User: How can an antibody grip a surface that mixes charged side chains with exposed aromatic rings? The target is plastocyanin from a Gammaproteobacteria bacterium, and the binder is an Fv, numbered sequentially along each chain.

Target: MSAFSFLLVPDLAAETVEVEIYKYQYHPKVVQVRVGDTVRWVNRERRQYHSVQLHRDGSDDEPLDSGYLFPQERWEQTFTQLGRYSYLCGPHPDMSGRVEVVE

Starting design: VH: QVQLKQSGAELMKPGASVKISCKATGYTFTDYFMEWVKQRPGHGLEWIGEIFAKFGIINYNEKFKGKATLTADTSSNTAYMQLSSLTSEDSAVYYCARAPFIFSPEEEDKGMDFWGQGTSVTVSS VL: DIQLTQSPASLSASVGETVTITCRASGNIDDKLAWYQQKQGKSPQLLVYNADSLADGVPSRFSGSGSGTQYSLKINSLQPEDFGNYYCQHDRTRTLTFGGGTKLELK

Folding the sequences together gives this model.
Amino acid sequence: MSAFSFLLVPDLAAETVEVEIYKYQYHPKVVQVRVGDTVRWVNRERRQYHSVQLHRDGSDDEPLDSGYLFPQERWEQTFTQLGRYSYLCGPHPDMSGRVEVVE
Amino acid sequence: QVQLKQSGAELMKPGASVKISCKATGYTFTDYFMEWVKQRPGHGLEWIGEIFAKFGIINYNEKFKGKATLTADTSSNTAYMQLSSLTSEDSAVYYCARAPFIFSPEEEDKGMDFWGQGTSVTVSS
Amino acid sequence: DIQLTQSPASLSASVGETVTITCRASGNIDDKLAWYQQKQGKSPQLLVYNADSLADGVPSRFSGSGSGTQYSLKINSLQPEDFGNYYCQHDRTRTLTFGGGTKLELK
Repeated sequence: MSAFSFLLVPDLAAETVEVEIYKYQYHPKVVQVRVGDTVRWVNRERRQYHSVQLHRDGSDDEPLDSGYLFPQERWEQTFTQLGRYSYLCGPHPDMSGRVEVVE
Repeated sequence: QVQLKQSGAELMKPGASVKISCKATGYTFTDYFMEWVKQRPGHGLEWIGEIFAKFGIINYNEKFKGKATLTADTSSNTAYMQLSSLTSEDSAVYYCARAPFIFSPEEEDKGMDFWGQGTSVTVSS
Repeated sequence: DIQLTQSPASLSASVGETVTITCRASGNIDDKLAWYQQKQGKSPQLLVYNADSLADGVPSRFSGSGSGTQYSLKINSLQPEDFGNYYCQHDRTRTLTFGGGTKLELK
């Protein structure tokens, strides 16, 4: 009797990737995550605010807005749809970044 | 003219509480953090904490949590620090100092550019 | 928390000399360093912010420099009014920390 071999596919646990906001930039500027992963933005400035205004490229959906992130505050988003998501800082619109959501 | 005027010297008994005031004139009080600093001979300068009244931000040095309580009254442009459960280790000069909140990239964070005159607190043994 | 080690603890110099005071951080503070002068019985006064920017009204004989974990305050051609205590301070992290101070005395 041959033993049944159960191929255990490794369970890819959802991950959290951190983006730091410091010196009027997002670090890293571009992140790649898989569907189900979370991105956490953390404001590392000492005495100023920033924000994340996030939209899916090519979508008519309303942008998501973190509101003001004061020093050490954080905002998380879990991504469930494939695509490119562009974002900027509302108070400082020259600050921008991107999340690329893949399988 | 920017000025930070602190309340006068305090002689206190162990276990008491004291409240120090810092009145701001010559600038927009709600555009700045108020920082609090302790100075003892032989221990240098220690940051206690800060308050930004406009958005209700209060940050403490962990060492001073439970010791210091920071408040502000925007109608009188006055910041306060209360020290509780006083011991001889609390005998020091206490300073208030302002630091800017940065609203736009064109603004410069010049740090603690103006300081109060200091308030001496002496806790008897 | 990031600690600041200031050296020397004390220093004697003559009017007209050039002196340098150093401040070493236990971690990168990314130029978020200030220098203060405190004369006997007075509150501190800001000299330098962001490592190398002079505060308003500070004479050009003062200069700050450094990066990362190593910073210096240089005073060219000391004047009688320059004697007193000097402190470095960082605000890179939530907790602000001061150096232990340097006493600059007239020789």

Advisor: The site consists mostly of loops, where the target's Arg46 and Arg47 lie near Tyr49 and Phe70. A binder must compensate charges that lose their water while fitting closely around the rings. All structures and binding outcomes here are predictions, with no measured affinities behind them.

User: The first trial is VH P100Y. Pro100, in CDR-H3, only grazes the target's Arg47. What happens?

Advisor: The replacement is predicted to be neutral, so the starting design stays. Tyrosine also just brushes Arg47, whose salt bridge shifts from VH Asp109 to VH Glu50. The ring apparently finds little to grip.

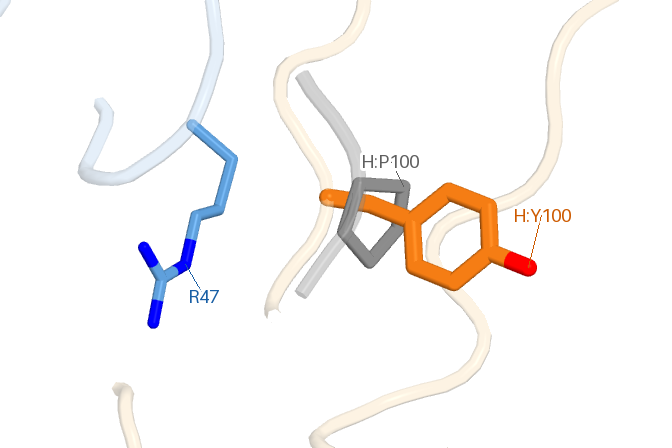
VH P100Y beside target Arg47, with the old side chain gray, the new one orange and target residues blue. In every panel, a dashed line is a polar contact in that particular model; the text counts only contacts that most of the models share.

User: What about VH F55L + I102S? Phe55 rests against the target's Tyr49 and Phe70, while Ile102 touches Gln48 and shares a backbone hydrogen bond with Arg47.

Advisor: Predicted binding is greatly reduced, and the pose is too uncertain to read. Both replacements remove nonpolar surface, but this trial cannot divide the blame.

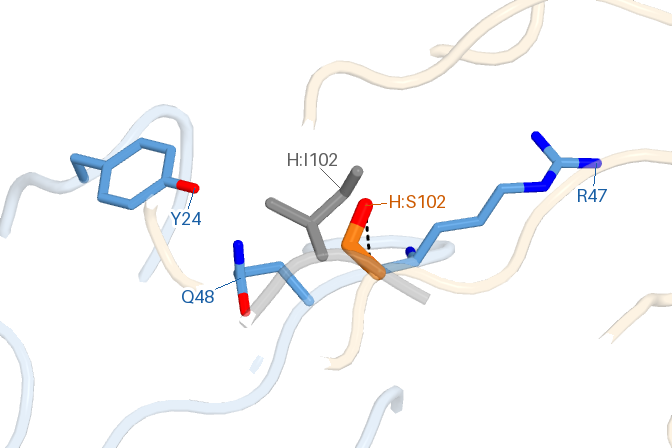
VH I102S with target Tyr24, Arg47 and Gln48.

User: In VL R92L, the original arginine lies against the target's Tyr22 and hydrogen-bonds to it. How does leucine compare?

Advisor: It underperforms in silico, with no reliable placement on the target. Leucine cannot donate that hydrogen bond, which may explain the loss.

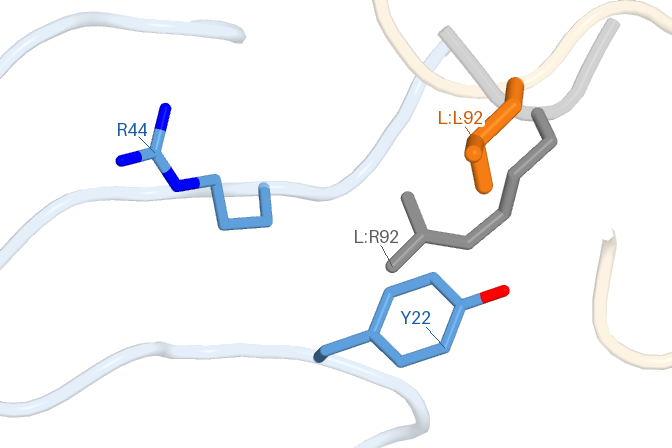
VL R92L, overlaid on the earlier design's pose, with target Tyr22 and Arg44.

User: VH Phe101 nestles among the target's Arg47, Gln48, Tyr49 and Phe70. What does F101Y do?

Advisor: It is predicted to destabilize the complex severely, leaving no trustworthy pose. Perhaps this enclosed spot has no room or polar partner for a hydroxyl.

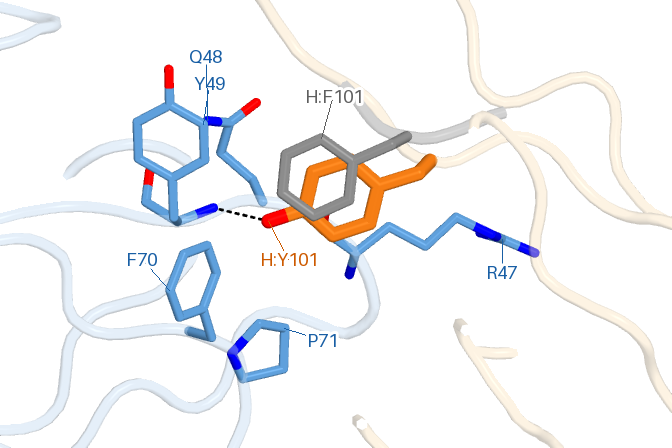
VH F101Y with target Arg47, Gln48, Tyr49, Phe70 and Pro71.

User: And VH I57K, where the CDR-H2 isoleucine leans on the target's Phe70?

Advisor: Predicted binding is greatly improved, making this the best design so far. Lysine keeps the Phe70 contact and adds a salt bridge to Glu73. Nearby, VH Phe52 now meets Phe70 and VH Phe55 reaches Tyr68. Lysine probably suits the spot because its hydrocarbon stem covers the ring while its charged tip reaches the acid.

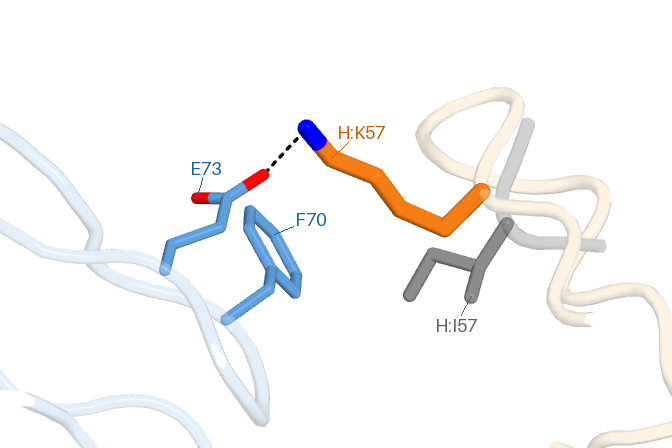
VH I57K with target Phe70 and Glu73.

User: Next is VH F103Y + VL T95P. Phe103 now hydrogen-bonds through its backbone to the target's His92, and Thr95 has no lasting target contact. What results?

Advisor: The pair is predicted to be beneficial and is carried forward. Tyr103 keeps the backbone bond, and Pro95 stays clear of the target. The target's Arg46 gains salt bridges to VH Glu35 and VL Asp91 but loses hydrogen bonds to the CDR-L3 backbone. Proline may reshape that loop, though neither replacement can be credited alone.

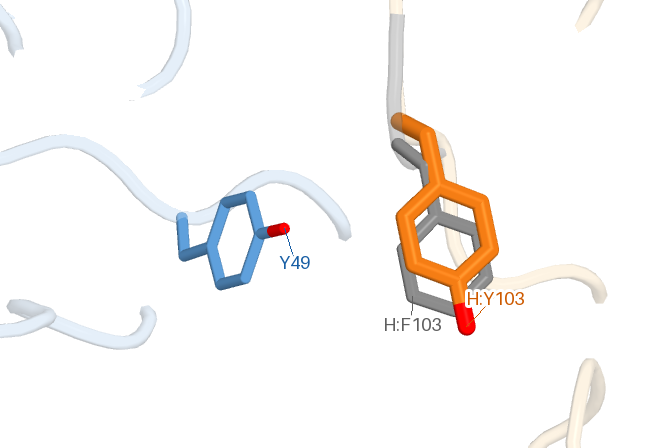
VH F103Y with target Tyr49.

User: VH Ser104 bonds through its backbone to the target's Tyr24. Does S104K matter?

Advisor: Predicted binding is essentially unchanged, and the replacement is not kept. Lysine makes the same bond, which presumably depends little on the side chain.

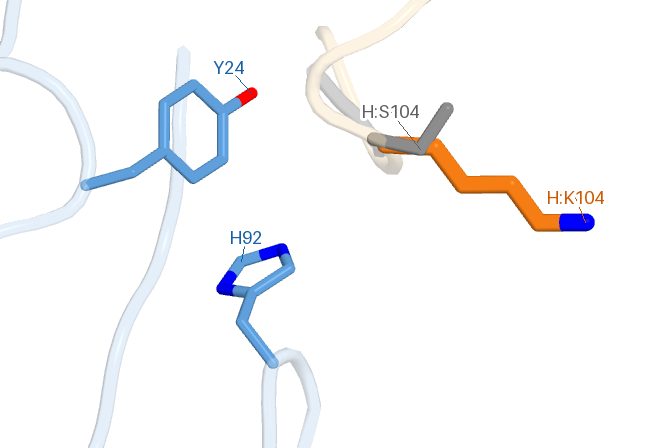
VH S104K with target Tyr24 and His92.

User: What about VH F55L alone, now that Phe55 touches the target's Tyr49, Tyr68 and Phe70?

Advisor: It underperforms the best design so far by a wide margin in silico. Leucine reaches only Phe70. A flat ring probably fits this aromatic patch better than a branched aliphatic group.

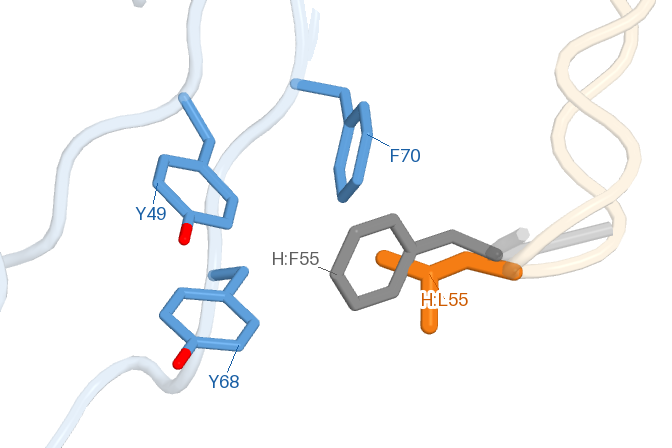
VH F55L with target Tyr49, Tyr68 and Phe70.

User: VH Phe33, in CDR-H1, sits against the target's Arg47. How does F33W fare?

Advisor: The replacement is predicted to be deleterious. Tryptophan still meets Arg47, but VH Phe101 loses touch with Gln48, so the larger ring may disturb its neighbor.

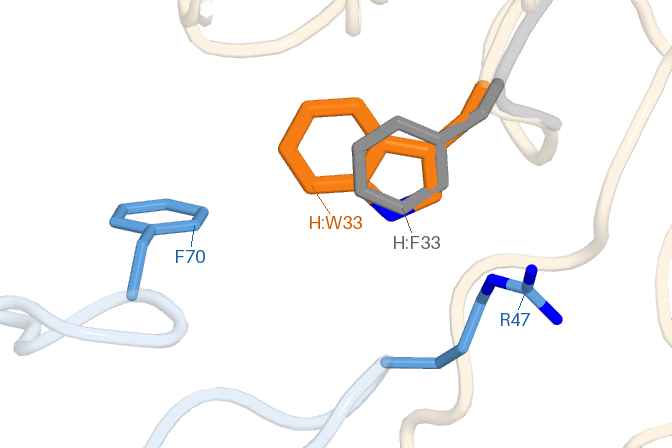
VH F33W with target Arg47 and Phe70.

User: VH Lys57 contacts the target's Phe70 and Glu73. What follows from K57G?

Advisor: Predicted binding falls sharply. Glycine makes no stable contact, and VH Phe55 loses Tyr68. A new salt bridge from VL Arg92 to Glu20 does not compensate. This supports the inference that both lysine's stem and its charge contribute.

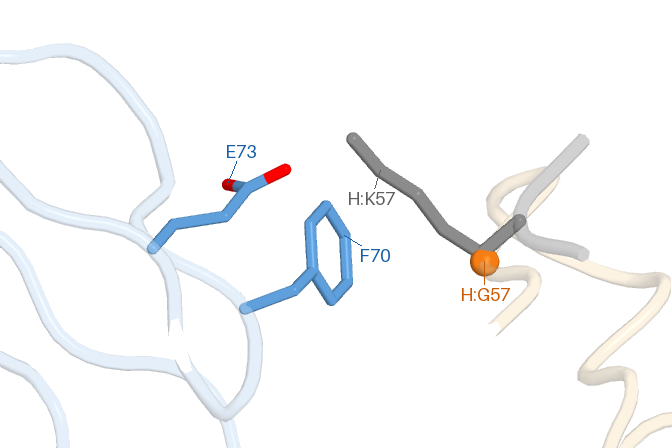
VH K57G with target Phe70 and Glu73.

User: How about VH F101L, at the ring surrounded by the target's Arg47, Gln48, Tyr49 and Phe70?

Advisor: It is predicted to destabilize the complex. Leucine retains Tyr49 and Phe70 but loses Arg47 and Gln48, and the salt bridges from VH Glu35 and Glu50 to Arg46 disappear. Taken with the tyrosine result, this suggests a space closely matched to phenylalanine.

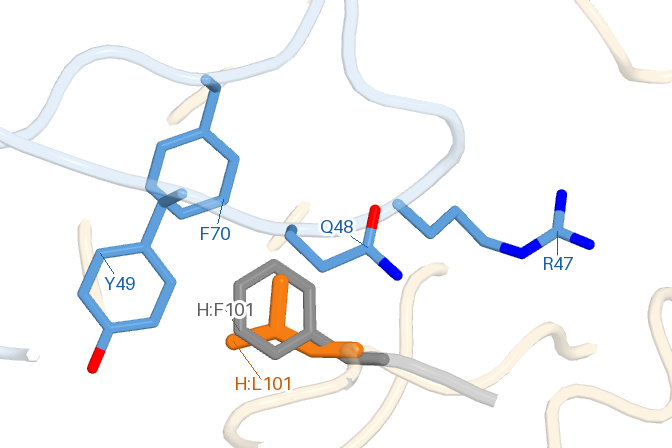
VH F101L with target Arg47, Gln48, Tyr49 and Phe70.

User: Consider VH E35Q + I102T. Glu35 pairs with the target's Arg46, while Ile102 touches Gln48 and bonds to the Arg47 backbone. What is the effect?

Advisor: Together they are predicted to be neutral and are not kept. Gln35 has no steady contact, and VH Asp109 takes up a salt bridge with Arg46 as VH Glu50 lets go. Thr102 keeps the backbone bond and adds hydrogen bonds to Gln48 and the Arg47 backbone. Gains and losses may cancel.

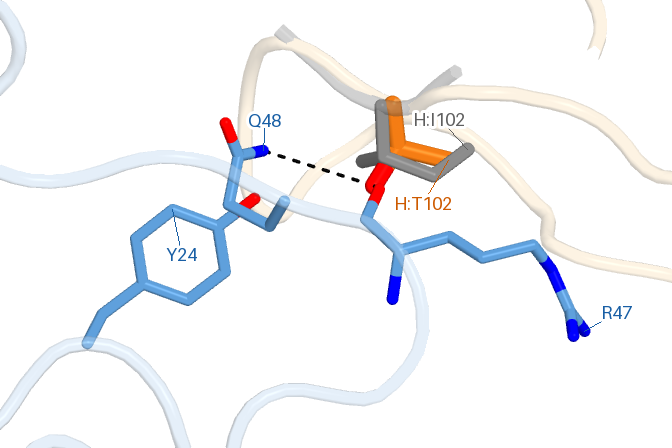
VH I102T with target Tyr24, Arg47 and Gln48.

User: And VH F52H + F101P? Both phenylalanines touch the target's Phe70, and Phe101 also meets Arg47, Gln48 and Tyr49.

Advisor: This pair is predicted to be strongly deleterious, and no dependable pose emerges. Losing the Phe101 ring would fit the earlier trials, but histidine's share is unknown.

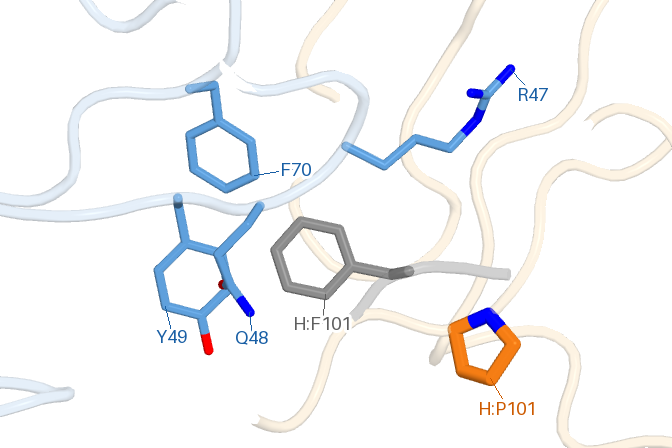
VH F101P with target Arg47, Gln48, Tyr49 and Phe70.

User: In VH I102L + Y103I, the original residues make backbone bonds to the target's Arg47 and His92, respectively, and Ile102 touches Gln48. What changes?

Advisor: Predicted binding is reduced. Both bonds survive, Leu102 lies against Arg47 and Gln48, and VH Glu35 switches from Arg46 to Arg47. These contacts do not clearly explain the decline, and either replacement could be responsible.

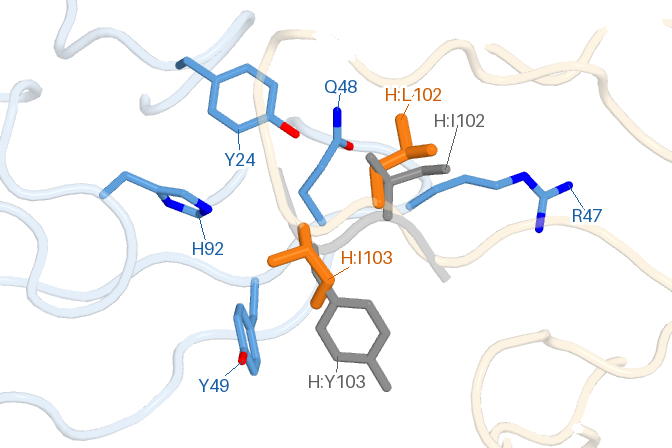
VH I102L + Y103I with target Tyr24, Arg47, Gln48, Tyr49 and His92.

User: What does VH F55Y do to the ring that meets the target's Tyr49, Tyr68 and Phe70?

Advisor: It comes out about level in silico, so phenylalanine stays. Tyr55 touches only Phe70, just as leucine did, while VH Tyr103 picks up Tyr49. The contacts therefore say little about why tyrosine is tolerated, but aromatic shape is a plausible reason.

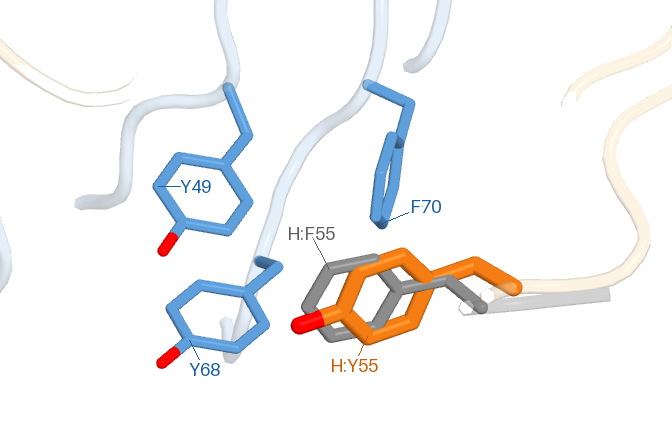
VH F55Y with target Tyr49, Tyr68 and Phe70.

User: VL Leu96, in CDR-L3, presses against the target's Arg46. How does L96F fare?

Advisor: It outperforms the best design so far in silico and is kept. Phe96 only skims Arg47. Arg46 trades its salt bridges with VH Glu35 and Glu50 for one with VH Asp109, and loses an unfavorable close approach to VL Arg94. The benefit seems indirect, perhaps from repositioning Arg46.

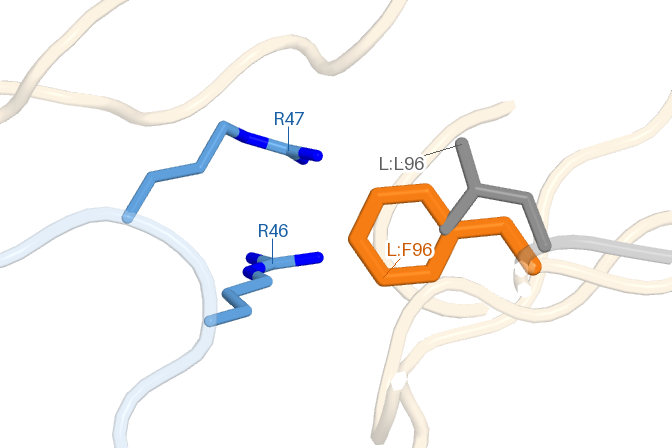
VL L96F with target Arg46 and Arg47.

User: Which design is best overall?

Advisor: The one carrying VH I57K + F103Y and VL T95P + L96F. Its predicted binding is far better than at the start, and its interface is modelled with confidence.

Final design: VH: QVQLKQSGAELMKPGASVKISCKATGYTFTDYFMEWVKQRPGHGLEWIGEIFAKFGKINYNEKFKGKATLTADTSSNTAYMQLSSLTSEDSAVYYCARAPFIYSPEEEDKGMDFWGQGTSVTVSS VL: DIQLTQSPASLSASVGETVTITCRASGNIDDKLAWYQQKQGKSPQLLVYNADSLADGVPSRFSGSGSGTQYSLKINSLQPEDFGNYYCQHDRTRPFTFGGGTKLELK

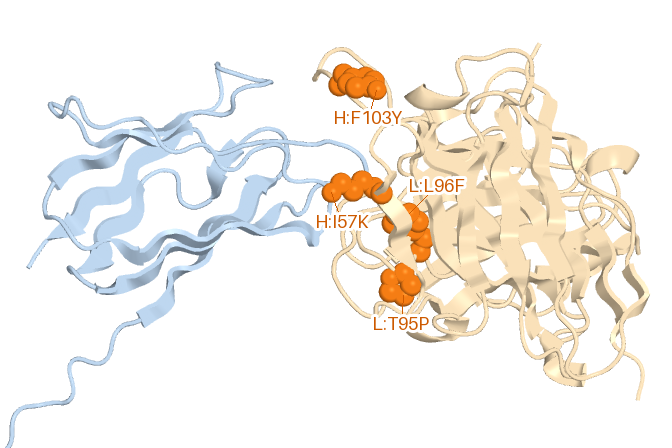
The final complex, with the target pale blue, the binder pale orange and side chains that differ from the start as orange spheres.

User: What does this target want from a binder?

Advisor: The predictions favor aromatic cover around the target's Tyr49 and Phe70, with phenylalanine at VH 101 and phenylalanine or tyrosine at VH 55. At VH 57 they favor lysine, which spans Phe70 and Glu73.

In the final model, the target's Arg46 and Arg47 pair with VH Asp109 and VL Asp91, although those acids were never varied. Near them, phenylalanine is favored at VH 33 and VL 96, and VL Arg92 suits the target's Tyr22. VH Tyr103 and VL Pro95 are supported only as a pair. VH 102 to 104 supply backbone hydrogen bonds, and VH 100 and 104 each tolerate a very different side chain.

The predictions argue against tyrosine or leucine at VH 101, leucine at VH 55 or VL 92, glycine at VH 57 and tryptophan at VH 33.